The surface this nanobody covers on its target, Escherichia coli DNA polymerase III subunit gamma/tau, consists of an exposed strand, the loop leading into it and a neighbouring helix.

Target sequence: MYEGDAAYKAALDKALKPVGLSGMFGKGGYMDGPGGNVTPVTINGTVWLQGDGCKANTCGWDFIVTLYNPKTHEVVGYRYFGLDDPAYLVWFGEIGVHEFAYLVKNYVAAVN

Starting nanobody: QVQLQESGGGLVQAGGSLRLSCAASGNVSNILFTGWYRQAPGKEREFVASISSDGRLNYADSVKGRFTISRDNAKNTVYLQMNSLKPEDTAVYYCAVFKIRSSDPNVIDVYWGQGTQVTVSS

Co-folded model of the target and the binder:
Amino acid sequence: MYEGDAAYKAALDKALKPVGLSGMFGKGGYMDGPGGNVTPVTINGTVWLQGDGCKANTCGWDFIVTLYNPKTHEVVGYRYFGLDDPAYLVWFGEIGVHEFAYLVKNYVAAVN
Amino acid sequence: QVQLQESGGGLVQAGGSLRLSCAASGNVSNILFTGWYRQAPGKEREFVASISSDGRLNYADSVKGRFTISRDNAKNTVYLQMNSLKPEDTAVYYCAVFKIRSSDPNVIDVYWGQGTQVTVSS
Repeated sequence: MYEGDAAYKAALDKALKPVGLSGMFGKGGYMDGPGGNVTPVTINGTVWLQGDGCKANTCGWDFIVTLYNPKTHEVVGYRYFGLDDPAYLVWFGEIGVHEFAYLVKNYVAAVN
Repeated sequence: QVQLQESGGGLVQAGGSLRLSCAASGNVSNILFTGWYRQAPGKEREFVASISSDGRLNYADSVKGRFTISRDNAKNTVYLQMNSLKPEDTAVYYCAVFKIRSSDPNVIDVYWGQGTQVTVSS
């Protein structure tokens, strides 16, 4: 895991609290499961660290996607839940139009 | 609730064209954007194109220049014009409507269509 793991977790916790998605890092949380690696991505000139997570055996229908700016400590992202009718996303953080387009384009499409 | 009906899929020769339609009915208020996605057998569902409520368009790199998304607001219908089709475009195509939940604007409801098959033969 990246050396800024504690800063990332703190920033994510702060971003998730207003939307009621606390507990992401404890046992059985999204970051405790078989989620993906942290990957750098550049969106309209800004470098983000993209992370994704899911609980065990839920990566097709209950997952979280994050963009973390290690310079500003901003986190933006969403949690997707695909088993309700309708399926839904819960957004968190102050998302810009370019980051929104990226997240919807490149990750929600991969679900299933 | 929003109901989506895709149509326009079929079998076509490489280099040919198809036009997909996604007709939305029910409560169509607060739509943020409508998108097309596709899934080939054994692969993950991937983004194809989207049109936002304010008219902004996005395309996957693999379809840019060949596919065009458009919208007819009077009919609550979004179209995907697919030109210069390749065998790699073979997939089930899904439309999805992303709708802001009026009771909680941090929540976006996602409505998926049932899909329409596109098969491009060589």

Numbering runs sequentially along each chain, without an antibody scheme. At the start, the binder's CDR3 loop pairs its backbone with target Ala87, Leu89 and Trp91, while CDR1, CDR2 and the framework meet the helix around target Phe100, Val104 and Lys105. Every structure here is a computed prediction, and every outcome is calculated from its interface rather than measured. Each mutant is made from, and compared with, the parent sequence, meaning the best binder so far.

What happens if we change phenylalanine 33 to alanine, arginine 56 to isoleucine, lysine 99 to methionine and aspartate 109 to threonine?

Prediction: Predicted binding is weaker. In CDR1, Ala33 keeps target Val104 but no longer reaches Phe100. Ile56 gains target Val97 and Ala101, Thr109 stays on target Pro86, and position 99 still has no steady partner. Losing the large ring is a plausible cause, though the mutations are not separated.

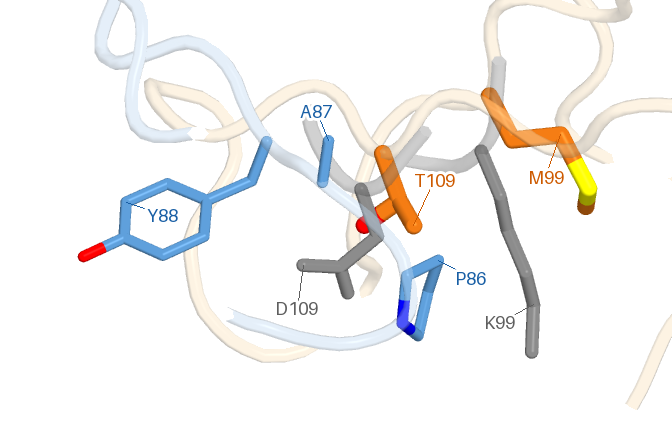
Aspartate 109 to threonine and lysine 99 to methionine, with old side chains gray, new ones orange and target Pro86, Ala87 and Tyr88 blue. Dashes in these pictures mark polar contacts in a single prediction; some don't hold up in repeat predictions, and the text doesn't count them.

What about tyrosine 59 to valine, aspartate 109 to isoleucine, valine 110 to tyrosine and tyrosine 111 to isoleucine?

Prediction: These are predicted to weaken binding greatly. In the parent, binder residues 109 to 111 lie against target Pro86, Ala87 and Leu89, and Tyr59 hydrogen-bonds to target Lys105. The mutant cannot be placed reliably, so crowding by the bulky Tyr110 is only a guess.

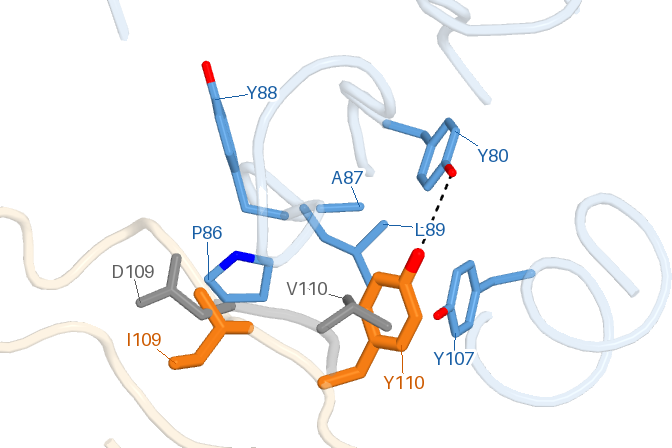
Valine 110 to tyrosine and aspartate 109 to isoleucine, with target Tyr80, Pro86 to Leu89 and Tyr107.

How does the binder respond to asparagine 58 to phenylalanine with aspartate 109 to leucine?

Prediction: Predicted binding hardly changes, and the parent stays. In CDR2, Phe58 rests on target Ala101, which asparagine only grazes, and Leu109 keeps target Pro86. Binder Tyr59 loses its backbone hydrogen bond to target Lys105, perhaps offsetting the added packing.

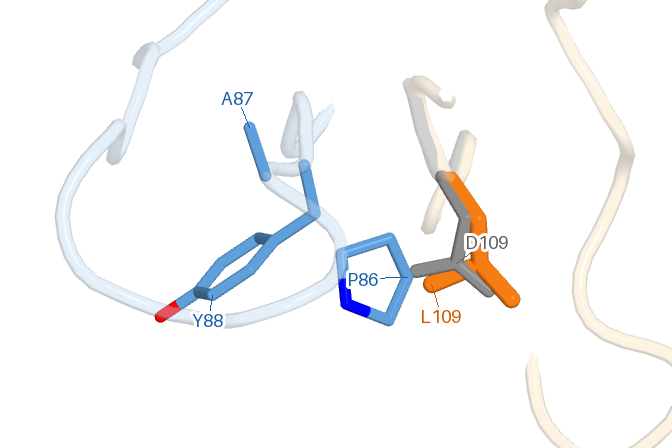
Aspartate 109 to leucine, with target Pro86, Ala87 and Tyr88.

What does valine 107 to isoleucine do alone?

Prediction: It is predicted to be harmless but no help, and is not kept. Both side chains lie on target Tyr88, and the extra carbon finds no new partner.

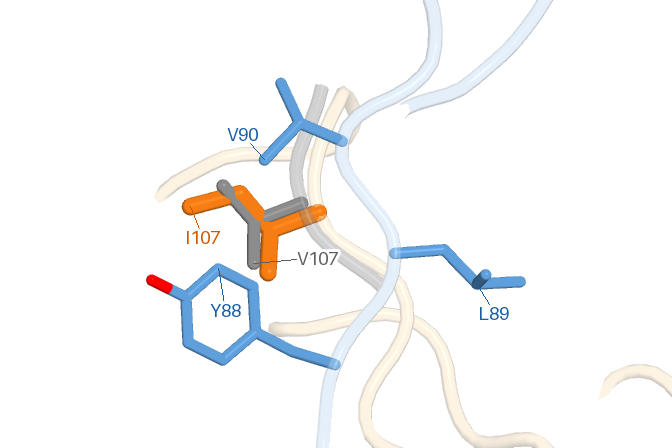
Valine 107 to isoleucine, with target Tyr88, Leu89 and Val90.

And arginine 56 to lysine with asparagine 106 to arginine?

Prediction: Predicted binding is about the same, so the parent stands. Position 56 gives up a faint touch on target Val97. Arg106 loses target Val19 but keeps the backbone hydrogen bond with target Trp91, a bond that uses no side-chain atoms.

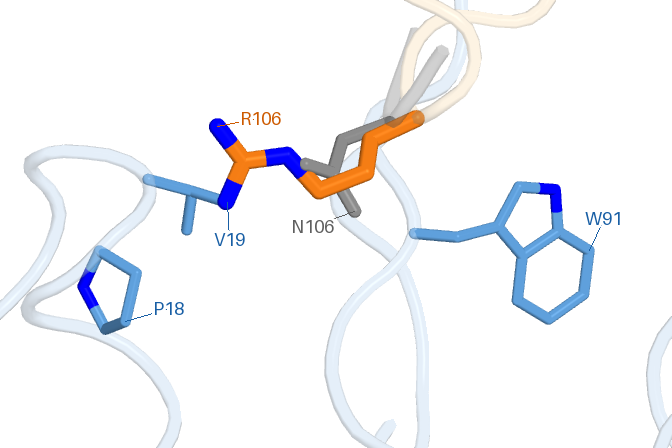
Asparagine 106 to arginine, with target Pro18, Val19 and Trp91.

What would you expect from phenylalanine 33 to leucine with isoleucine 108 to aspartate?

Prediction: The pair is predicted to destabilize the complex severely, and no dependable arrangement emerges. In the parent, Phe33 covers target Phe100 and Val104, while Ile108 sits among target Leu89, Trp91 and Phe100. Burying a charge among such nonpolar groups is costly, which makes Asp108 the likelier cause.

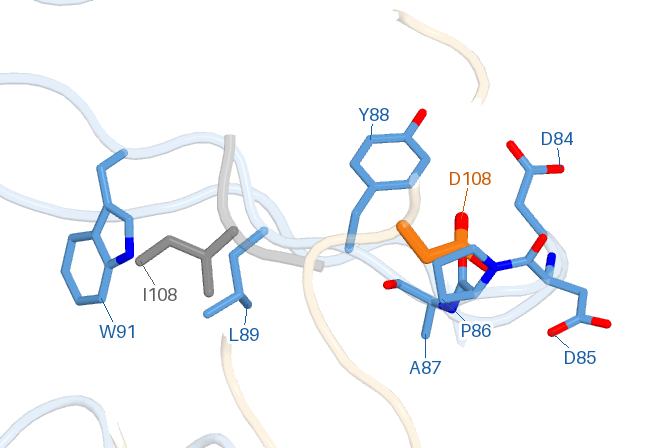
Isoleucine 108 to aspartate, laid onto the parent's pose, with target Asp84 to Leu89 and Trp91.

What follows from phenylalanine 33 to arginine, asparagine 58 to arginine, asparagine 106 to methionine and valine 110 to methionine?

Prediction: Predicted binding is far weaker, with the binder's position uncertain. Judging from the parent, Arg33 would bring a charge to nonpolar target Phe100 and Val104, and Arg58 might repel target Lys105. The methionines also alter two positions that pair with the target's backbone.

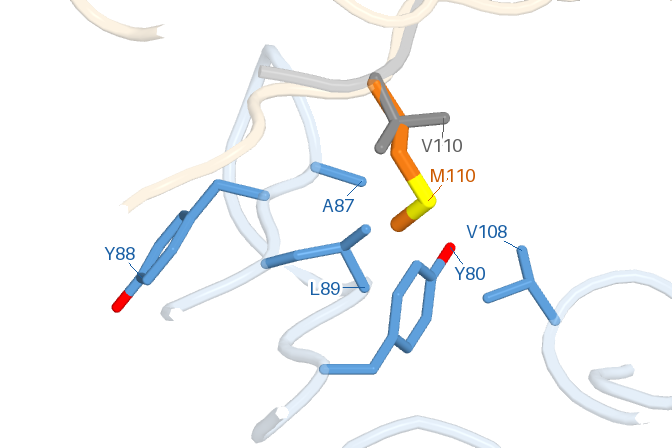
Valine 110 to methionine, laid onto the parent's pose, with target Tyr80, Ala87 to Leu89 and Val108.

What does asparagine 58 to aspartate do alone?

Prediction: It is predicted to strengthen binding, and this mutant becomes the parent sequence. Where asparagine merely brushes target Ala101, aspartate forms a salt bridge with target Lys105. The two side chains are nearly the same shape, so the charge probably explains the gain, outweighing the lost hydrogen bond from binder Tyr59 to that lysine.

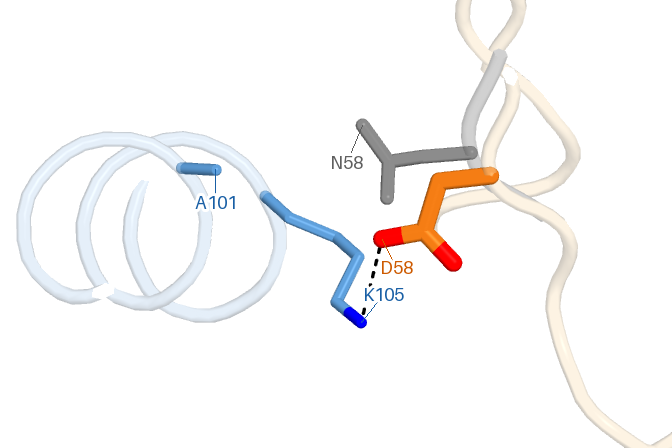
Asparagine 58 to aspartate, with target Ala101 and Lys105.

How about aspartate 58 to threonine, phenylalanine 98 to aspartate, isoleucine 108 to proline and tyrosine 111 to arginine?

Prediction: The set is predicted to be very harmful. No trustworthy pose results, but the parent suggests reasons. Thr58 cannot form the salt bridge, Asp98 replaces a ring lying on target Leu89, Val104 and Val108, and Pro108 lacks the backbone NH used in strand pairing. Arg111 also replaces a ring on target Pro86.

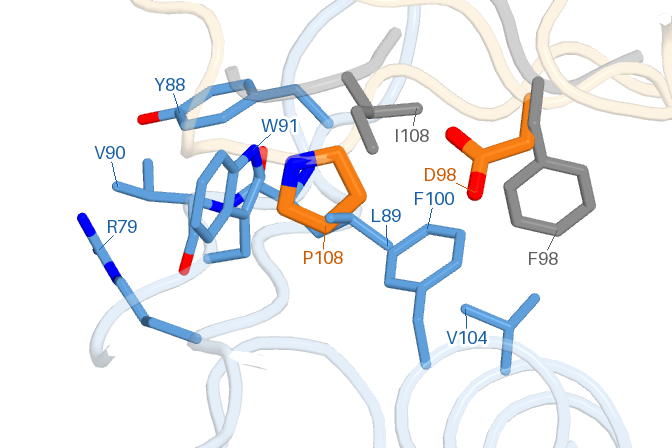
Isoleucine 108 to proline and phenylalanine 98 to aspartate, laid onto the parent's pose, with target residues including Leu89, Trp91, Phe100 and Val104.

What if phenylalanine 33 to tyrosine accompanies phenylalanine 98 to aspartate?

Prediction: Predicted binding is weaker. Tyr33 keeps target Phe100 and Val104 and adds Ala101. Asp98 hydrogen-bonds to target Tyr107 but abandons target Leu89, Val104 and Val108. One polar bond seems poor compensation for a ring that spans strand and helix.

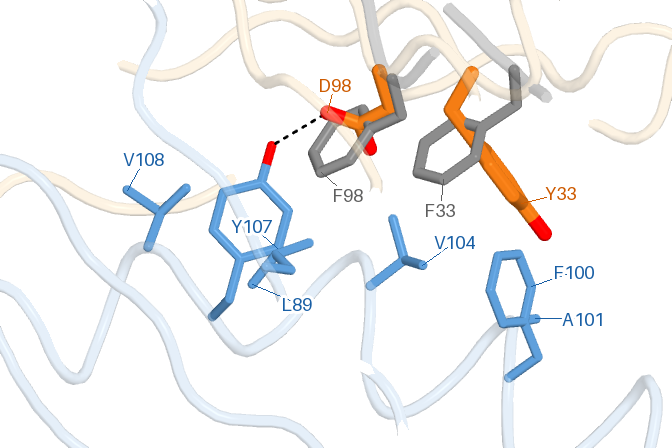
Phenylalanine 98 to aspartate and phenylalanine 33 to tyrosine, with target residues including Leu89, Phe100, Val104 and Tyr107.

Where do aspartate 58 to tyrosine, proline 105 to phenylalanine, asparagine 106 to lysine and tyrosine 111 to lysine take us?

Prediction: They are predicted to weaken binding sharply, leaving a model too uncertain to read. The mutations remove the charge facing target Lys105, alter two residues hydrogen-bonded to target Trp91 and take a ring off target Pro86. Any of these could contribute.

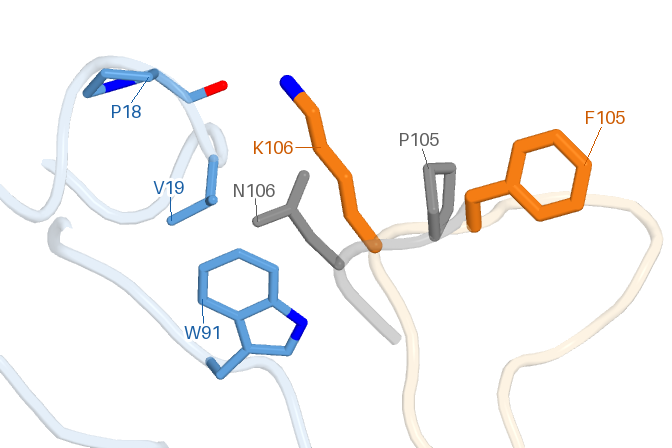
Asparagine 106 to lysine and proline 105 to phenylalanine, laid onto the parent's pose, with target Pro18, Val19 and Trp91.

What comes of leucine 32 to methionine with isoleucine 108 to leucine?

Prediction: The pair is predicted to be harmless, and the parent remains. Met32 still meets target Phe100, while Leu108 keeps the backbone bond and the packing with target Leu89, Trp91 and Phe100. Both sites appear to accept similarly sized nonpolar residues.

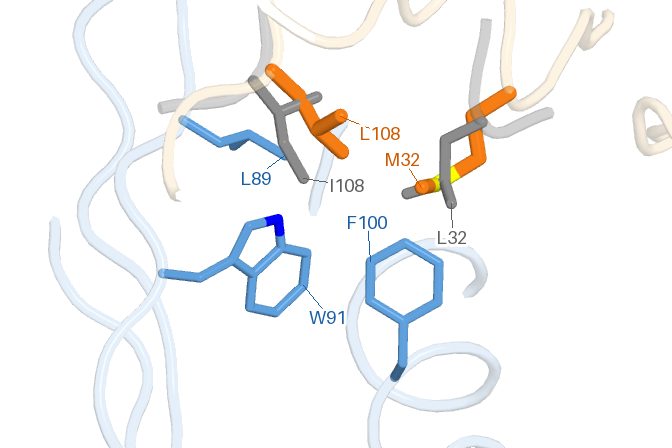
Isoleucine 108 to leucine and leucine 32 to methionine, with target Leu89, Trp91 and Phe100.

What would you expect from phenylalanine 33 to leucine with valine 110 to isoleucine?

Prediction: Predicted binding is stronger, and both mutations join the parent sequence. Val110 touches only target Ala87, whereas Ile110 keeps the backbone bond there and also reaches target Tyr80, Tyr88, Leu89 and Tyr107. Leu33 holds target Val104 but loses Phe100, so the fuller packing at 110 is the likelier source of the gain.

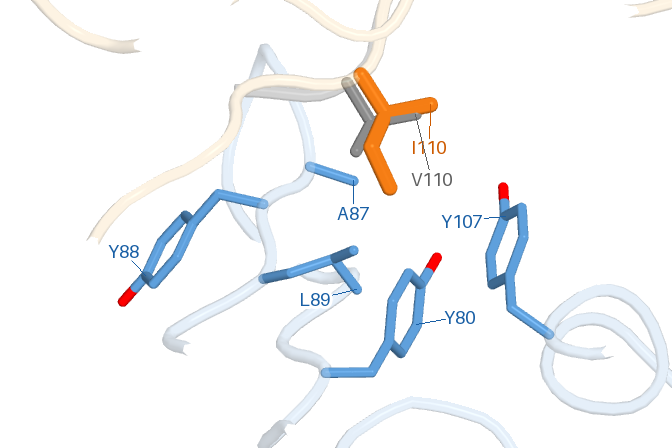
Valine 110 to isoleucine, with target Tyr80, Ala87 to Leu89 and Tyr107.

How about asparagine 30 to glycine, aspartate 54 to serine, isoleucine 100 to glutamine and valine 107 to tyrosine?

Prediction: Together they are predicted to stabilize the complex, and all four are carried forward. Binder Tyr107 covers target Val90 as well as Tyr88, perhaps because a ring spans more of the strand. Ser54 and Gln100 newly graze target Val97 and Ile95 respectively, while position 30 still has no steady partner. Binder Leu33 also gains target Phe100 and Ala101, and Arg56 gains target His98. No single mutation can take the credit.

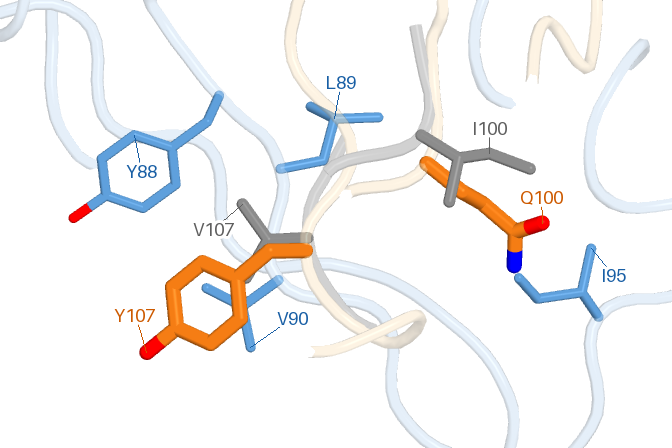
Valine 107 to tyrosine and isoleucine 100 to glutamine, with target Tyr88, Leu89, Val90 and Ile95.

What follows from phenylalanine 98 to leucine, arginine 101 to leucine, aspartate 109 to isoleucine and tyrosine 111 to isoleucine?

Prediction: Predicted binding is much weaker, and the binder finds no convincing position. In the parent, Phe98 touches target Leu89, Phe100, Val104 and Val108, Asp109 and Tyr111 meet target Pro86, and Arg101 skims target Tyr88. Smaller aliphatic groups may be unable to stand in for the two rings.

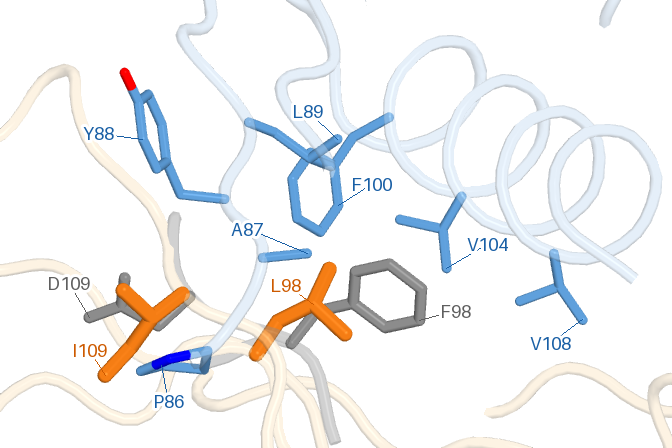
Phenylalanine 98 to leucine and aspartate 109 to isoleucine, with target Pro86 to Leu89, Phe100, Val104 and Val108.

And leucine 32 to isoleucine with arginine 56 to tyrosine?

Prediction: Predicted binding is essentially level, and neither is kept. Ile32 stays on target Phe100, and Tyr56 covers target Val97, His98 and Ala101 as arginine does. Removing a positive charge near target Lys105 may balance the losses, which include a hydrogen bond to target His98 and some packing by binder Leu33.

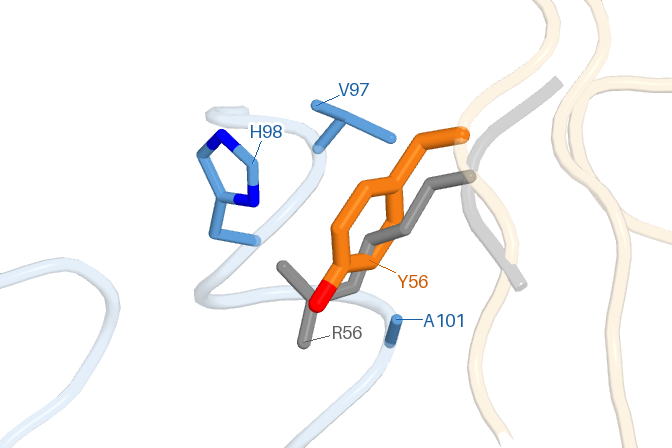
Arginine 56 to tyrosine, with target Val97, His98 and Ala101.

What happens with leucine 33 to glycine and isoleucine 108 to valine?

Prediction: This pair is predicted to be harmful. With no side chain, Gly33 loses target Phe100, Ala101 and Val104. Val108 keeps its backbone bond to target Leu89 and trades target Phe100 for Trp91. Uncovering the helix is probably the larger cost.

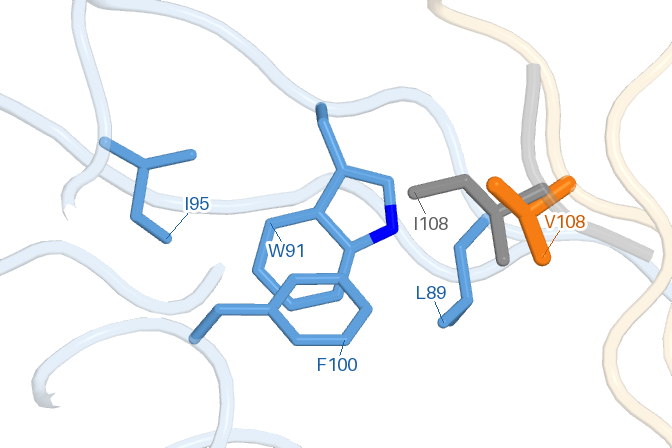
Isoleucine 108 to valine, with target Leu89, Trp91, Ile95 and Phe100.

How does the binder respond to serine 54 to arginine with isoleucine 110 to valine?

Prediction: Predicted binding is far weaker. Val110 keeps target Ala87 and Leu89 but loses Tyr80 and Tyr88, and Arg54 loses serine's light touch on target Val97. Binder Leu33 and Arg56 also shed helix contacts. This fits a preference for isoleucine at 110, though Arg54 may share the responsibility.

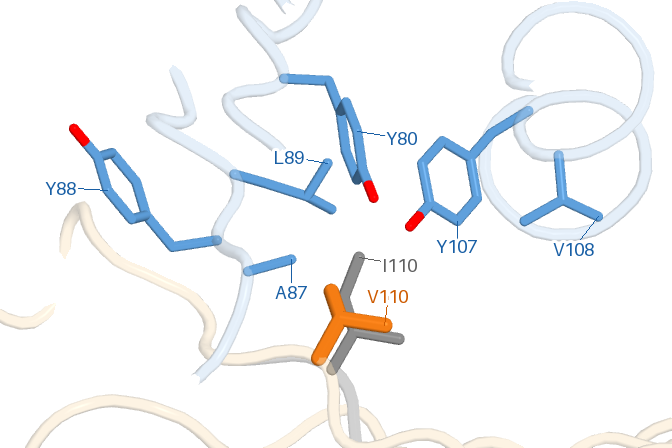
Isoleucine 110 to valine, with target Tyr80, Ala87 to Leu89, Tyr107 and Val108.

The best design overall therefore carries asparagine 30 to glycine, phenylalanine 33 to leucine, aspartate 54 to serine, asparagine 58 to aspartate, isoleucine 100 to glutamine, valine 107 to tyrosine and valine 110 to isoleucine. Its predicted binding is far stronger than the starting nanobody's, and its interface is modelled with confidence.

Final sequence: QVQLQESGGGLVQAGGSLRLSCAASGNVSGILLTGWYRQAPGKEREFVASISSSGRLDYADSVKGRFTISRDNAKNTVYLQMNSLKPEDTAVYYCAVFKQRSSDPNYIDIYWGQGTQVTVSS

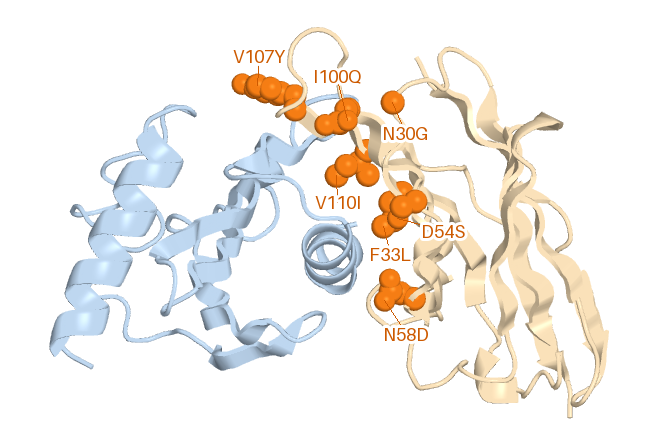
The whole final complex, with the target pale blue, the binder pale orange and side chains that differ from the start as orange spheres.

So what does this target want from a binder? Along the strand, the predictions favor a CDR3 whose backbone at 106, 108 and 110 pairs with target Trp91, Leu89 and Ala87. They favor isoleucine or leucine at 108, isoleucine at 110, and phenylalanine at 98 to bridge strand and helix. Tyrosines at binder positions 107 and 111 cover the strand and loop, although neither is tested alone.

Along the helix, they favor substantial nonpolar side chains at binder positions 32 and 33, over target Phe100 and Val104, and aspartate at 58 opposite target Lys105, the only gain traced to a single mutation. Binder positions 56, 106 and 109 tolerate some variety.

The predictions disfavor mutants with a charge at 33, 98, 108 or 111, a tiny residue at 33, proline at 108, or tyrosine or methionine at 110. Each of these warnings is inferred from mutations made in combination.